# Interface mutations in a minibinder against a bdelloid P-type ATPase protein

The target was a Bdelloidea protein containing a cation-transporting P-type ATPase N-terminal domain, and the sequence used may cover only one domain. Its binding site combined hydrophobic helical surfaces with charged and polar neighbours.

Target sequence: MSTPGSSFTVTKEQLAELAESRGRDFRERDRILSSHGEIEGLLRKLRVSNVSQGLNESDKTDLAERRSTFGENRYSRTDLNRQATVLRNGKVQHIPIVELVVGDICPLRIGDRIPGDGLAIESDSLKIDESPLTGETDLVNKPIGDILLADTDVKIGSGKMVVIGVGINSAVGSIDRLFS

Starting binder, 67 residues: MKKIIARLKDGTVIIFTKDGDFIRIEKFNPDGSRALYEPNRMSAEEFFNAELIMSIIKDNADRITVQ

Computed backbone of the complex, before any changes:
Amino acid sequence: MSTPGSSFTVTKEQLAELAESRGRDFRERDRILSSHGEIEGLLRKLRVSNVSQGLNESDKTDLAERRSTFGENRYSRTDLNRQATVLRNGKVQHIPIVELVVGDICPLRIGDRIPGDGLAIESDSLKIDESPLTGETDLVNKPIGDILLADTDVKIGSGKMVVIGVGINSAVGSIDRLFS
Amino acid sequence: MKKIIARLKDGTVIIFTKDGDFIRIEKFNPDGSRALYEPNRMSAEEFFNAELIMSIIKDNADRITVQ
């Protein structure tokens, strides 16, 4: 069977560009997001039809297509025993972190370590400790539309993100990939 | 800090250079040919201050030169 619905209308390179805008001018992030039709347009390009449901866990073709198109959430330093919290089929689930795919919806709560690069789609005073990746010791506010980086920590508030980068295609994994 | 040169055991060289406010990343094959060139890859402040990034470099490099 060919890959029905396989043409996501956004590429992993475009998602990486969006994630990398975090380290640049916030107006550049806003321009890039607008070029995709804002959050709702990007969600359509990722074939995420209902953020309150998340992905359909029983649609194994869709999950496999996401892994093929955007990569697996694995690089050399990935803790294979770690779990990620996702929303799938309308239920909060804990999955092996390596099974996280682009397009997954991740609810975020105090104490969570972010499992992949994401775009904030909900934010209730969400503040992140980004010091592992940025050296910034002050907590960083993450309103809707801001970029969340894998391996940073939720310290205040709550929210949701859509995953836009995993594994070697995440900010942290891409640095590790240079050495392979 | 302006430059980090990471040398791998196989002769691969990865160079992280401060170019204004941003990092330029260059990767060279053991034969000296360029494998990768990424200007303005990320904020220099983020790169040089980020312990996780620096630990990745230290864990993977055989020899590191810092300027």

All structures and mutational effects were inferred from computational predictions rather than measured. Each mutant was made from, and compared with, the best design so far, called the parent.

Initially, the binder's strands rested against target L178 and F179, and its second helix lay along target V172, I175 and F179. Its first helix and the adjoining loops reached target R22, R24, L133 and T134.

## The first helix, flanking loops and strands

A6Q+A50G was predicted to impair binding severely. In the parent, A6 on the first strand touched target F179, while A50, between the helices, sat against target L133 and T134. The mutant could not be placed reliably. A larger polar group beside the aromatic ring, or a loop loosened by glycine, could have been responsible.

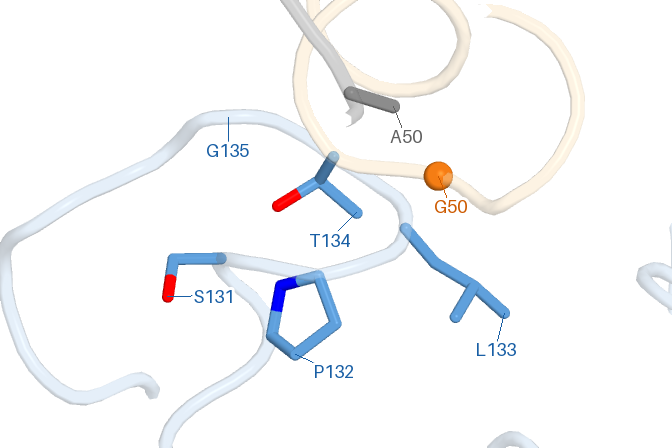
A50G beside target L133 and T134, with the old side chain in gray, the new residue in orange and target residues in blue. The close-ups each come from a single predicted structure, whose polar contacts are dashed; some don't hold up in repeat predictions, and the text doesn't count them.

N49K, in the first helix, underperformed badly in silico. N49 had only grazed target T134 and G135, yet the mutant had no dependable binding mode. Such light contacts did not explain the loss.

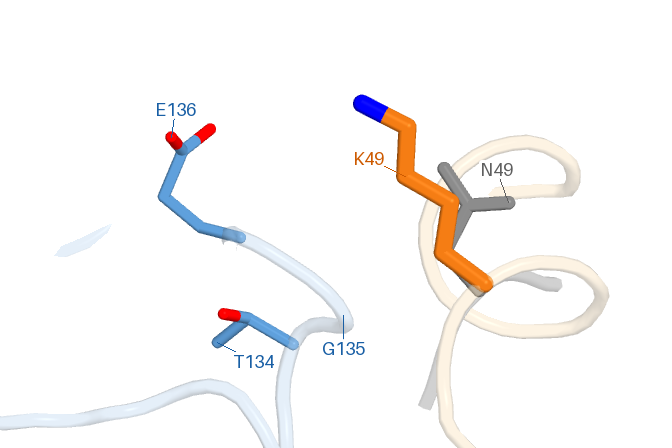
N49K near target T134, G135 and E136.

With F16G+A50V, predicted binding fell sharply. F16 on the second strand had covered target L178 and F179, and A50 had adjoined target L133 and T134. No credible complex emerged. Removing the aromatic ring probably hollowed out the hydrophobic face, although crowding by valine could also have contributed.

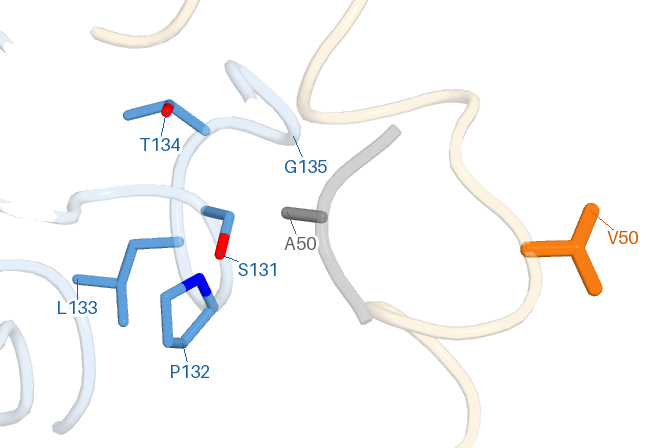
A50V alongside target residues S131 to G135.

The loop mutation N40S was predicted to weaken binding greatly. N40 had hydrogen-bonded to target R24 through its backbone, and the mutant's position was uncertain. Because serine retains those backbone atoms, the effect may have been indirect, perhaps through loop shape.

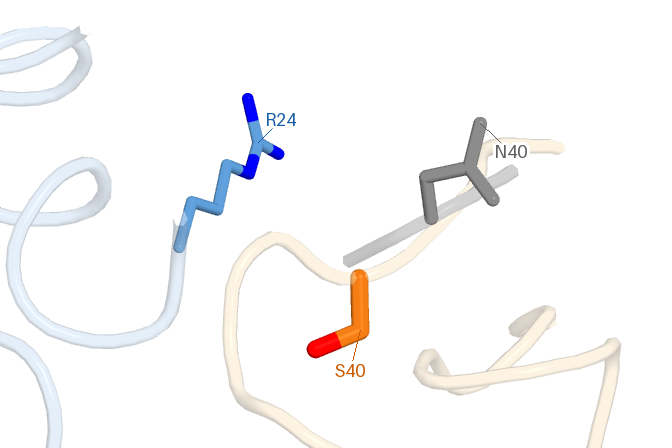
N40S next to target R24.

## The second helix and third strand

E51L+I53V+D59L, all in the second helix, fell far below the parent in silico. E51 had brushed target P132, I53 had leaned on target I175, and D59 had formed a salt bridge with target R77. The mutations removed two charges and shortened a packing side chain, but their effects could not be separated, and no reliable complex was obtained.

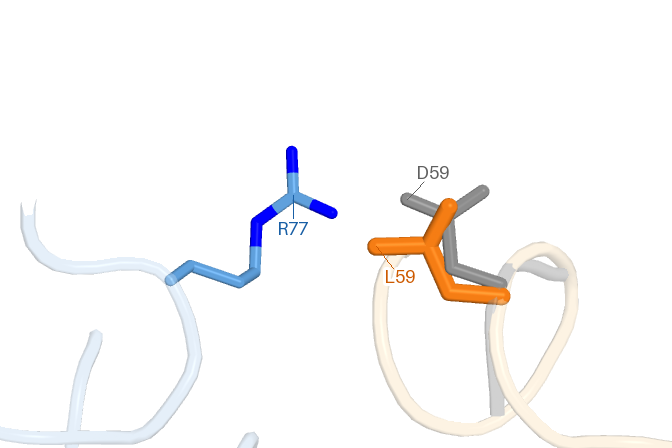
D59L beside target R77.

K27R, on the third strand, was predicted to impair binding strongly. K27 had hydrogen-bonded to the backbone of target L178 and S180, whereas the mutant lacked a well-defined placement. Charge was conserved, suggesting that the broad guanidinium group fitted less well than lysine's compact amine.

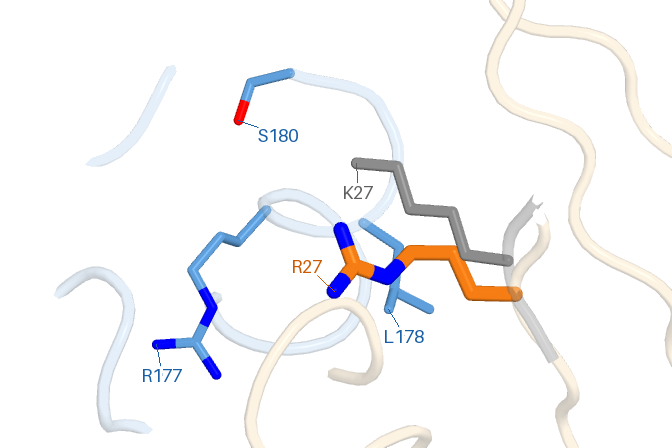
K27R near target R177, L178 and S180.

D59E underperformed by a wide margin in silico. Glutamate could in principle have kept aspartate's salt bridge to target R77, but the modelled complex was unreliable. A negative charge here was evidently insufficient to preserve the interface.

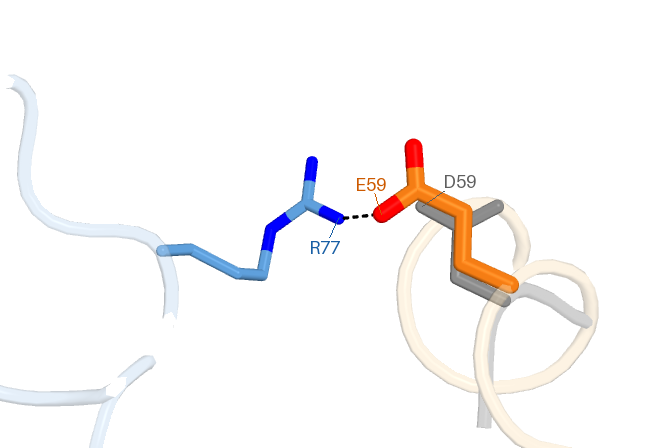
D59E shown with target R77.

K27S caused a large drop in predicted binding. The mutant's contacts could not be assigned, but serine was probably too short to reach the backbone of target L178 and S180. Together with K27R, this pointed to a need for both lysine's reach and its small tip.

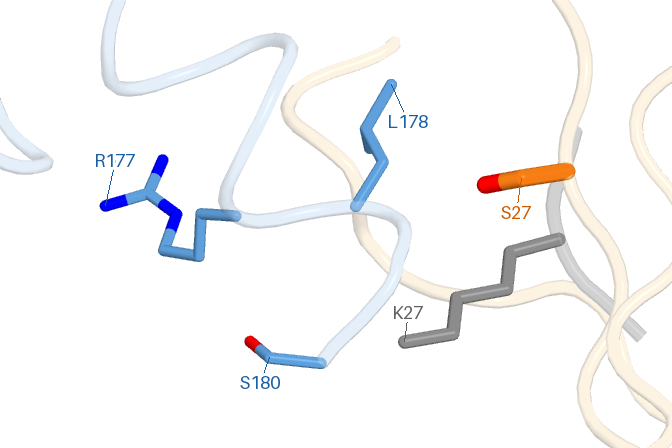
K27S beside target R177, L178 and S180.

## The loops and helices facing target R22 and L133

R41A left predicted binding essentially unchanged and was not retained. This loop residue exchanged a hydrogen bond to target S174 for backbone hydrogen bonds to target R22 and G23. Binder Y37 and F47 gained packing against target L178 and I175, respectively, while binder E46 approached the like-charged target E130. Gains and losses may have cancelled.

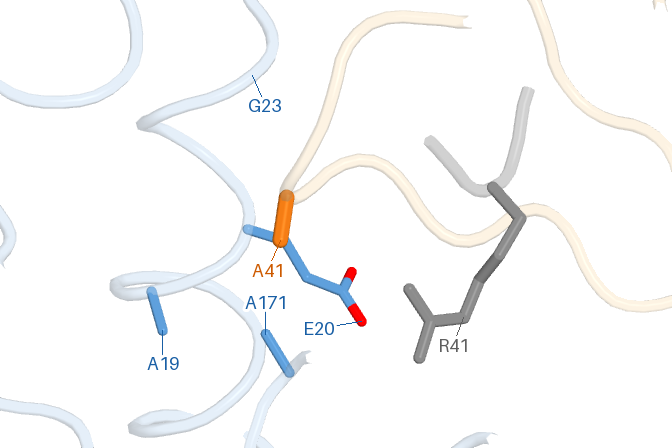
R41A among target A19, E20, G23 and A171.

For N49Y, the prediction was a severe loss of binding. Asparagine's glancing contact with target T134 and G135 gave way to an uncertain arrangement. With lysine also disfavored, this helix position may have had little tolerance for larger side chains.

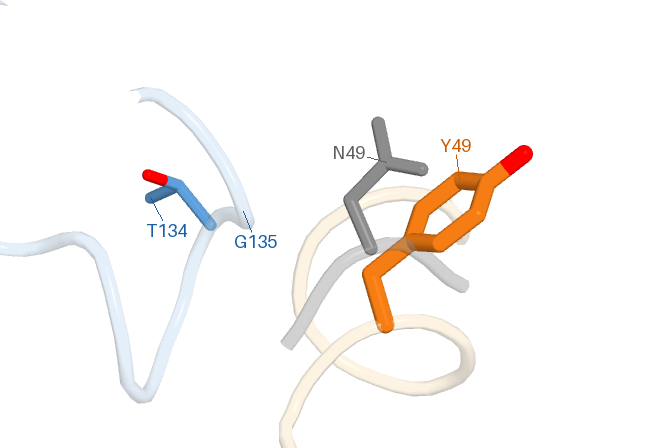
N49Y near target T134 and G135.

N40K+A50S+L52I outperformed the starting design in silico and became the parent. S50 still rested against target L133 and added a hydrogen bond to its backbone, which alanine's methyl group could not supply. I52, in the second helix, kept leucine's contact with target V172 and also reached target P132. K40 lost the hydrogen bond to target R24 and made only faint contacts, while binder R41 and N60 lost their bonds to target S174 and D176. The closer fit around target P132 and L133 plausibly outweighed these losses, although no mutation was tested alone.

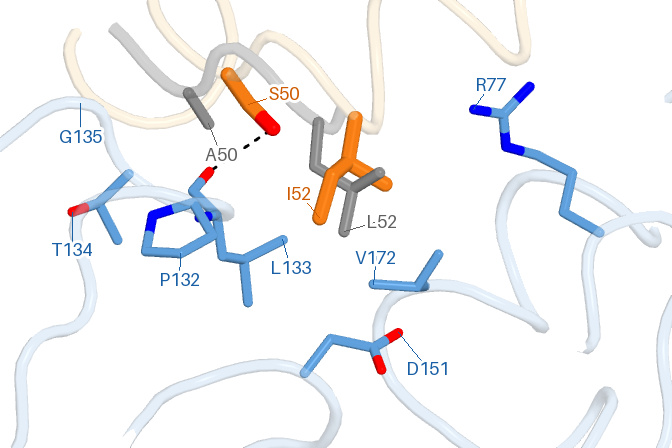
L52I and A50S with target P132, L133, T134 and V172.

M42L+E46Q was predicted to improve binding and was carried forward. Loop residue M42 had made no consistent contact, whereas leucine settled against target L133. In the first helix, Q46 replaced the salt bridge to target R22 with a hydrogen bond, stayed against target T134 and removed the negative charge near target E130. Binder R41 also gained a hydrogen bond to the backbone of target N169. Added hydrophobic burial, reduced repulsion or both could have accounted for the gain.

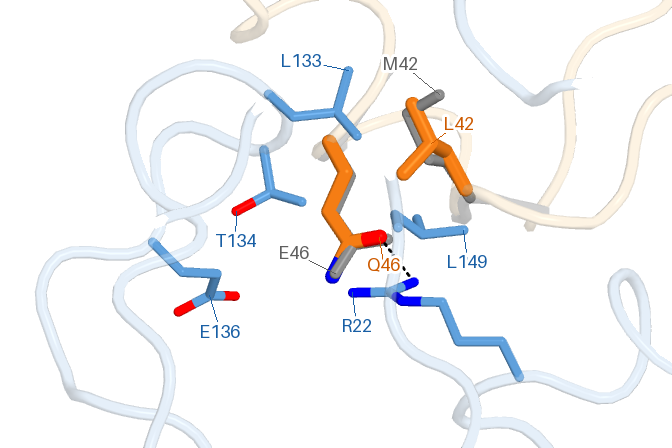
E46Q and M42L with target R22, L133, T134 and E136.

## The second helix and the loop facing target E20

E51M greatly underperformed the parent in silico. Where glutamate had skimmed target P132, methionine formed a backbone-to-backbone hydrogen bond with it. However, the binder shifted, and its R41 lost packing with target A19, a hydrogen bond to target R22 and a salt bridge to target D117. The local gain apparently came at the expense of a distant anchor.

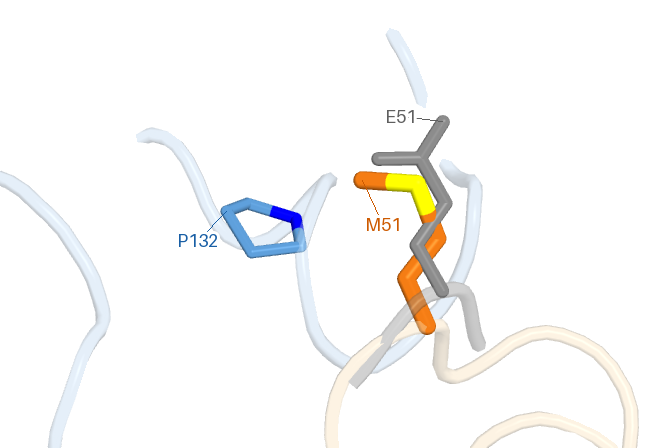
E51M next to target P132.

D59R was predicted to improve binding, and this mutant became the parent. The salt bridge to target R77 was replaced by packing between the two arginines, despite their like charges. Elsewhere, binder K40 gained a main-chain hydrogen bond with target G23, and binder Q46 gained packing and a hydrogen bond with target E136. Flat guanidinium groups can associate, which may have eased the repulsion, but the benefit could equally have come from the remote contacts.

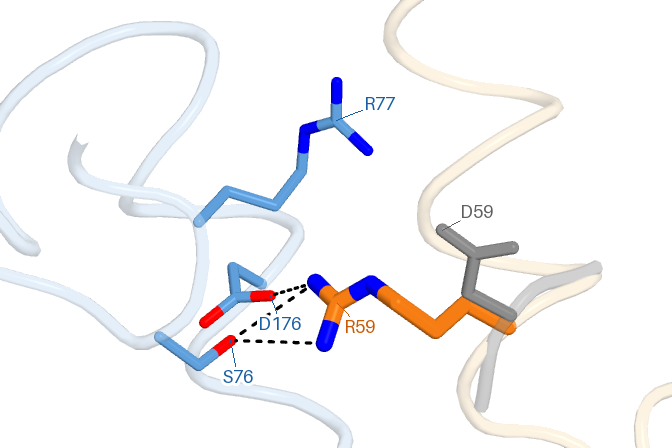
D59R with target S76, R77 and D176.

K40H brought a steep decline in predicted binding. Lysine had lain against target R24, with its backbone bonded to target E20 and G23. Histidine instead contacted target A171 and I175, hydrogen-bonding to target S174 and the target A171 backbone. Binder R41 lost its bond to target R22, and binder Q46 let go of target E136. The ring seemed to draw the loop away from a more favorable arrangement.

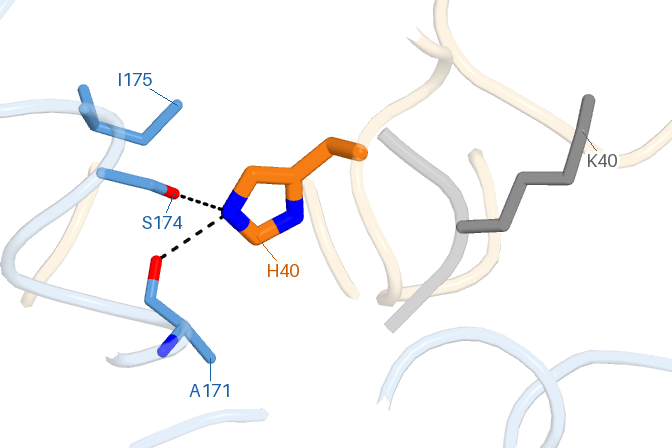
K40H beside target A171, S174 and I175.

F22S+R41K+I52E underperformed in silico. On the third strand, S22 lost phenylalanine's contact with target G23. K41 preserved the salt bridge to target D117, but lacked arginine's bridge to target E20 and its packing with target A19. E52 gained a salt bridge to target R113 and a backbone hydrogen bond with target P132, while giving up hydrophobic contacts with target L133 and V172. Binder K40 and Q46 also lost contacts. The new polar interactions apparently did not compensate, though no single mutation could be blamed.

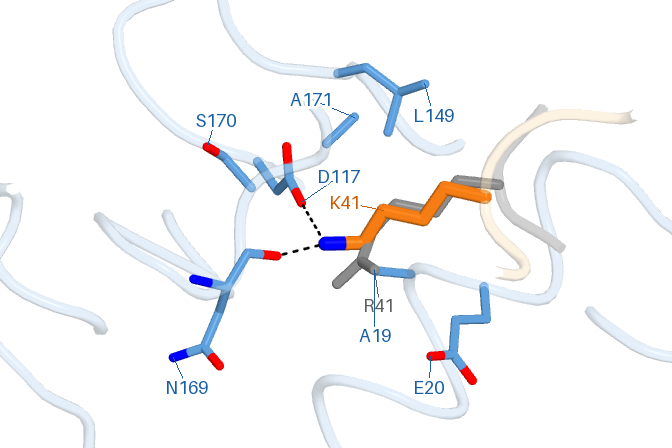
R41K among target A19, E20, D117, N169 and A171.

E38A+M54W was predicted to impair binding heavily. Loop residue E38 had only just reached target E20, and alanine made no lasting contact. Neither methionine nor tryptophan at position 54, in the second helix, steadily engaged the target. Even so, binder K40 lost contacts with target G23 and R24, and binder R41 with target A19, suggesting an indirect disturbance of the loop.

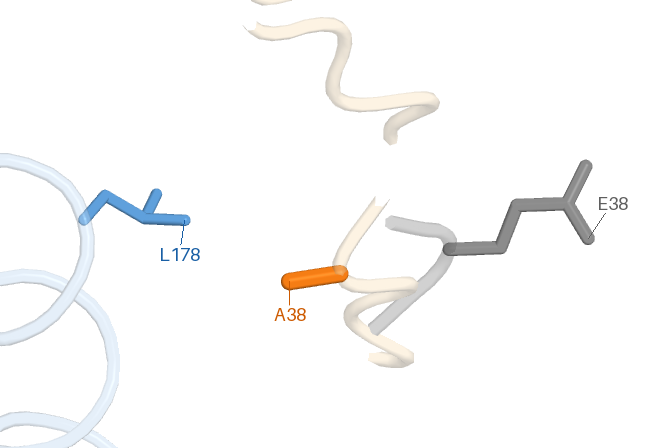
E38A shown with target L178.

## The complete interface

The best design was the D59R mutant, which carried N40K+M42L+E46Q+A50S+L52I+D59R and far outperformed the starting binder in silico.

Final sequence: MKKIIARLKDGTVIIFTKDGDFIRIEKFNPDGSRALYEPKRLSAEQFFNSEIIMSIIKRNADRITVQ

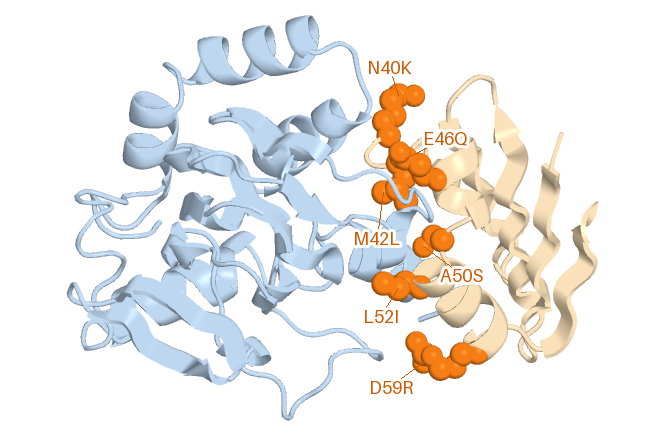
The final complex, with the target in pale blue, the binder in pale orange and side chains differing from the start as orange spheres.

The predictions favored a binder that covered two hydrophobic regions. In the confidently modelled final complex, binder L8, I14, F16, I25, Y37, I56 and I57 surrounded target L178 and F179. Binder L42, F47, I52 and I53 covered the surface formed by target P132, L133, V172 and I175. Aliphatic or aromatic side chains suited these positions, although most were never varied.

Around this core, the favored binder had lysine at 27 to reach the target L178 backbone, a small hydrogen-bonding serine at 50 and a neutral glutamine at 46, the last two supported only in combination with other mutations. Arginine was preferred to either acidic residue at 59. Binder K40 and R41 tied their loop to the target around E20, R22 and D117, although R41 had been replaceable in the starting design.

The predictions argued against replacing binder K27, enlarging N49, or placing serine or histidine at 40 or methionine at 51. Combinations that trimmed the hydrophobic face were also disfavored, as were new local contacts gained at the cost of the network around binder K40 and R41.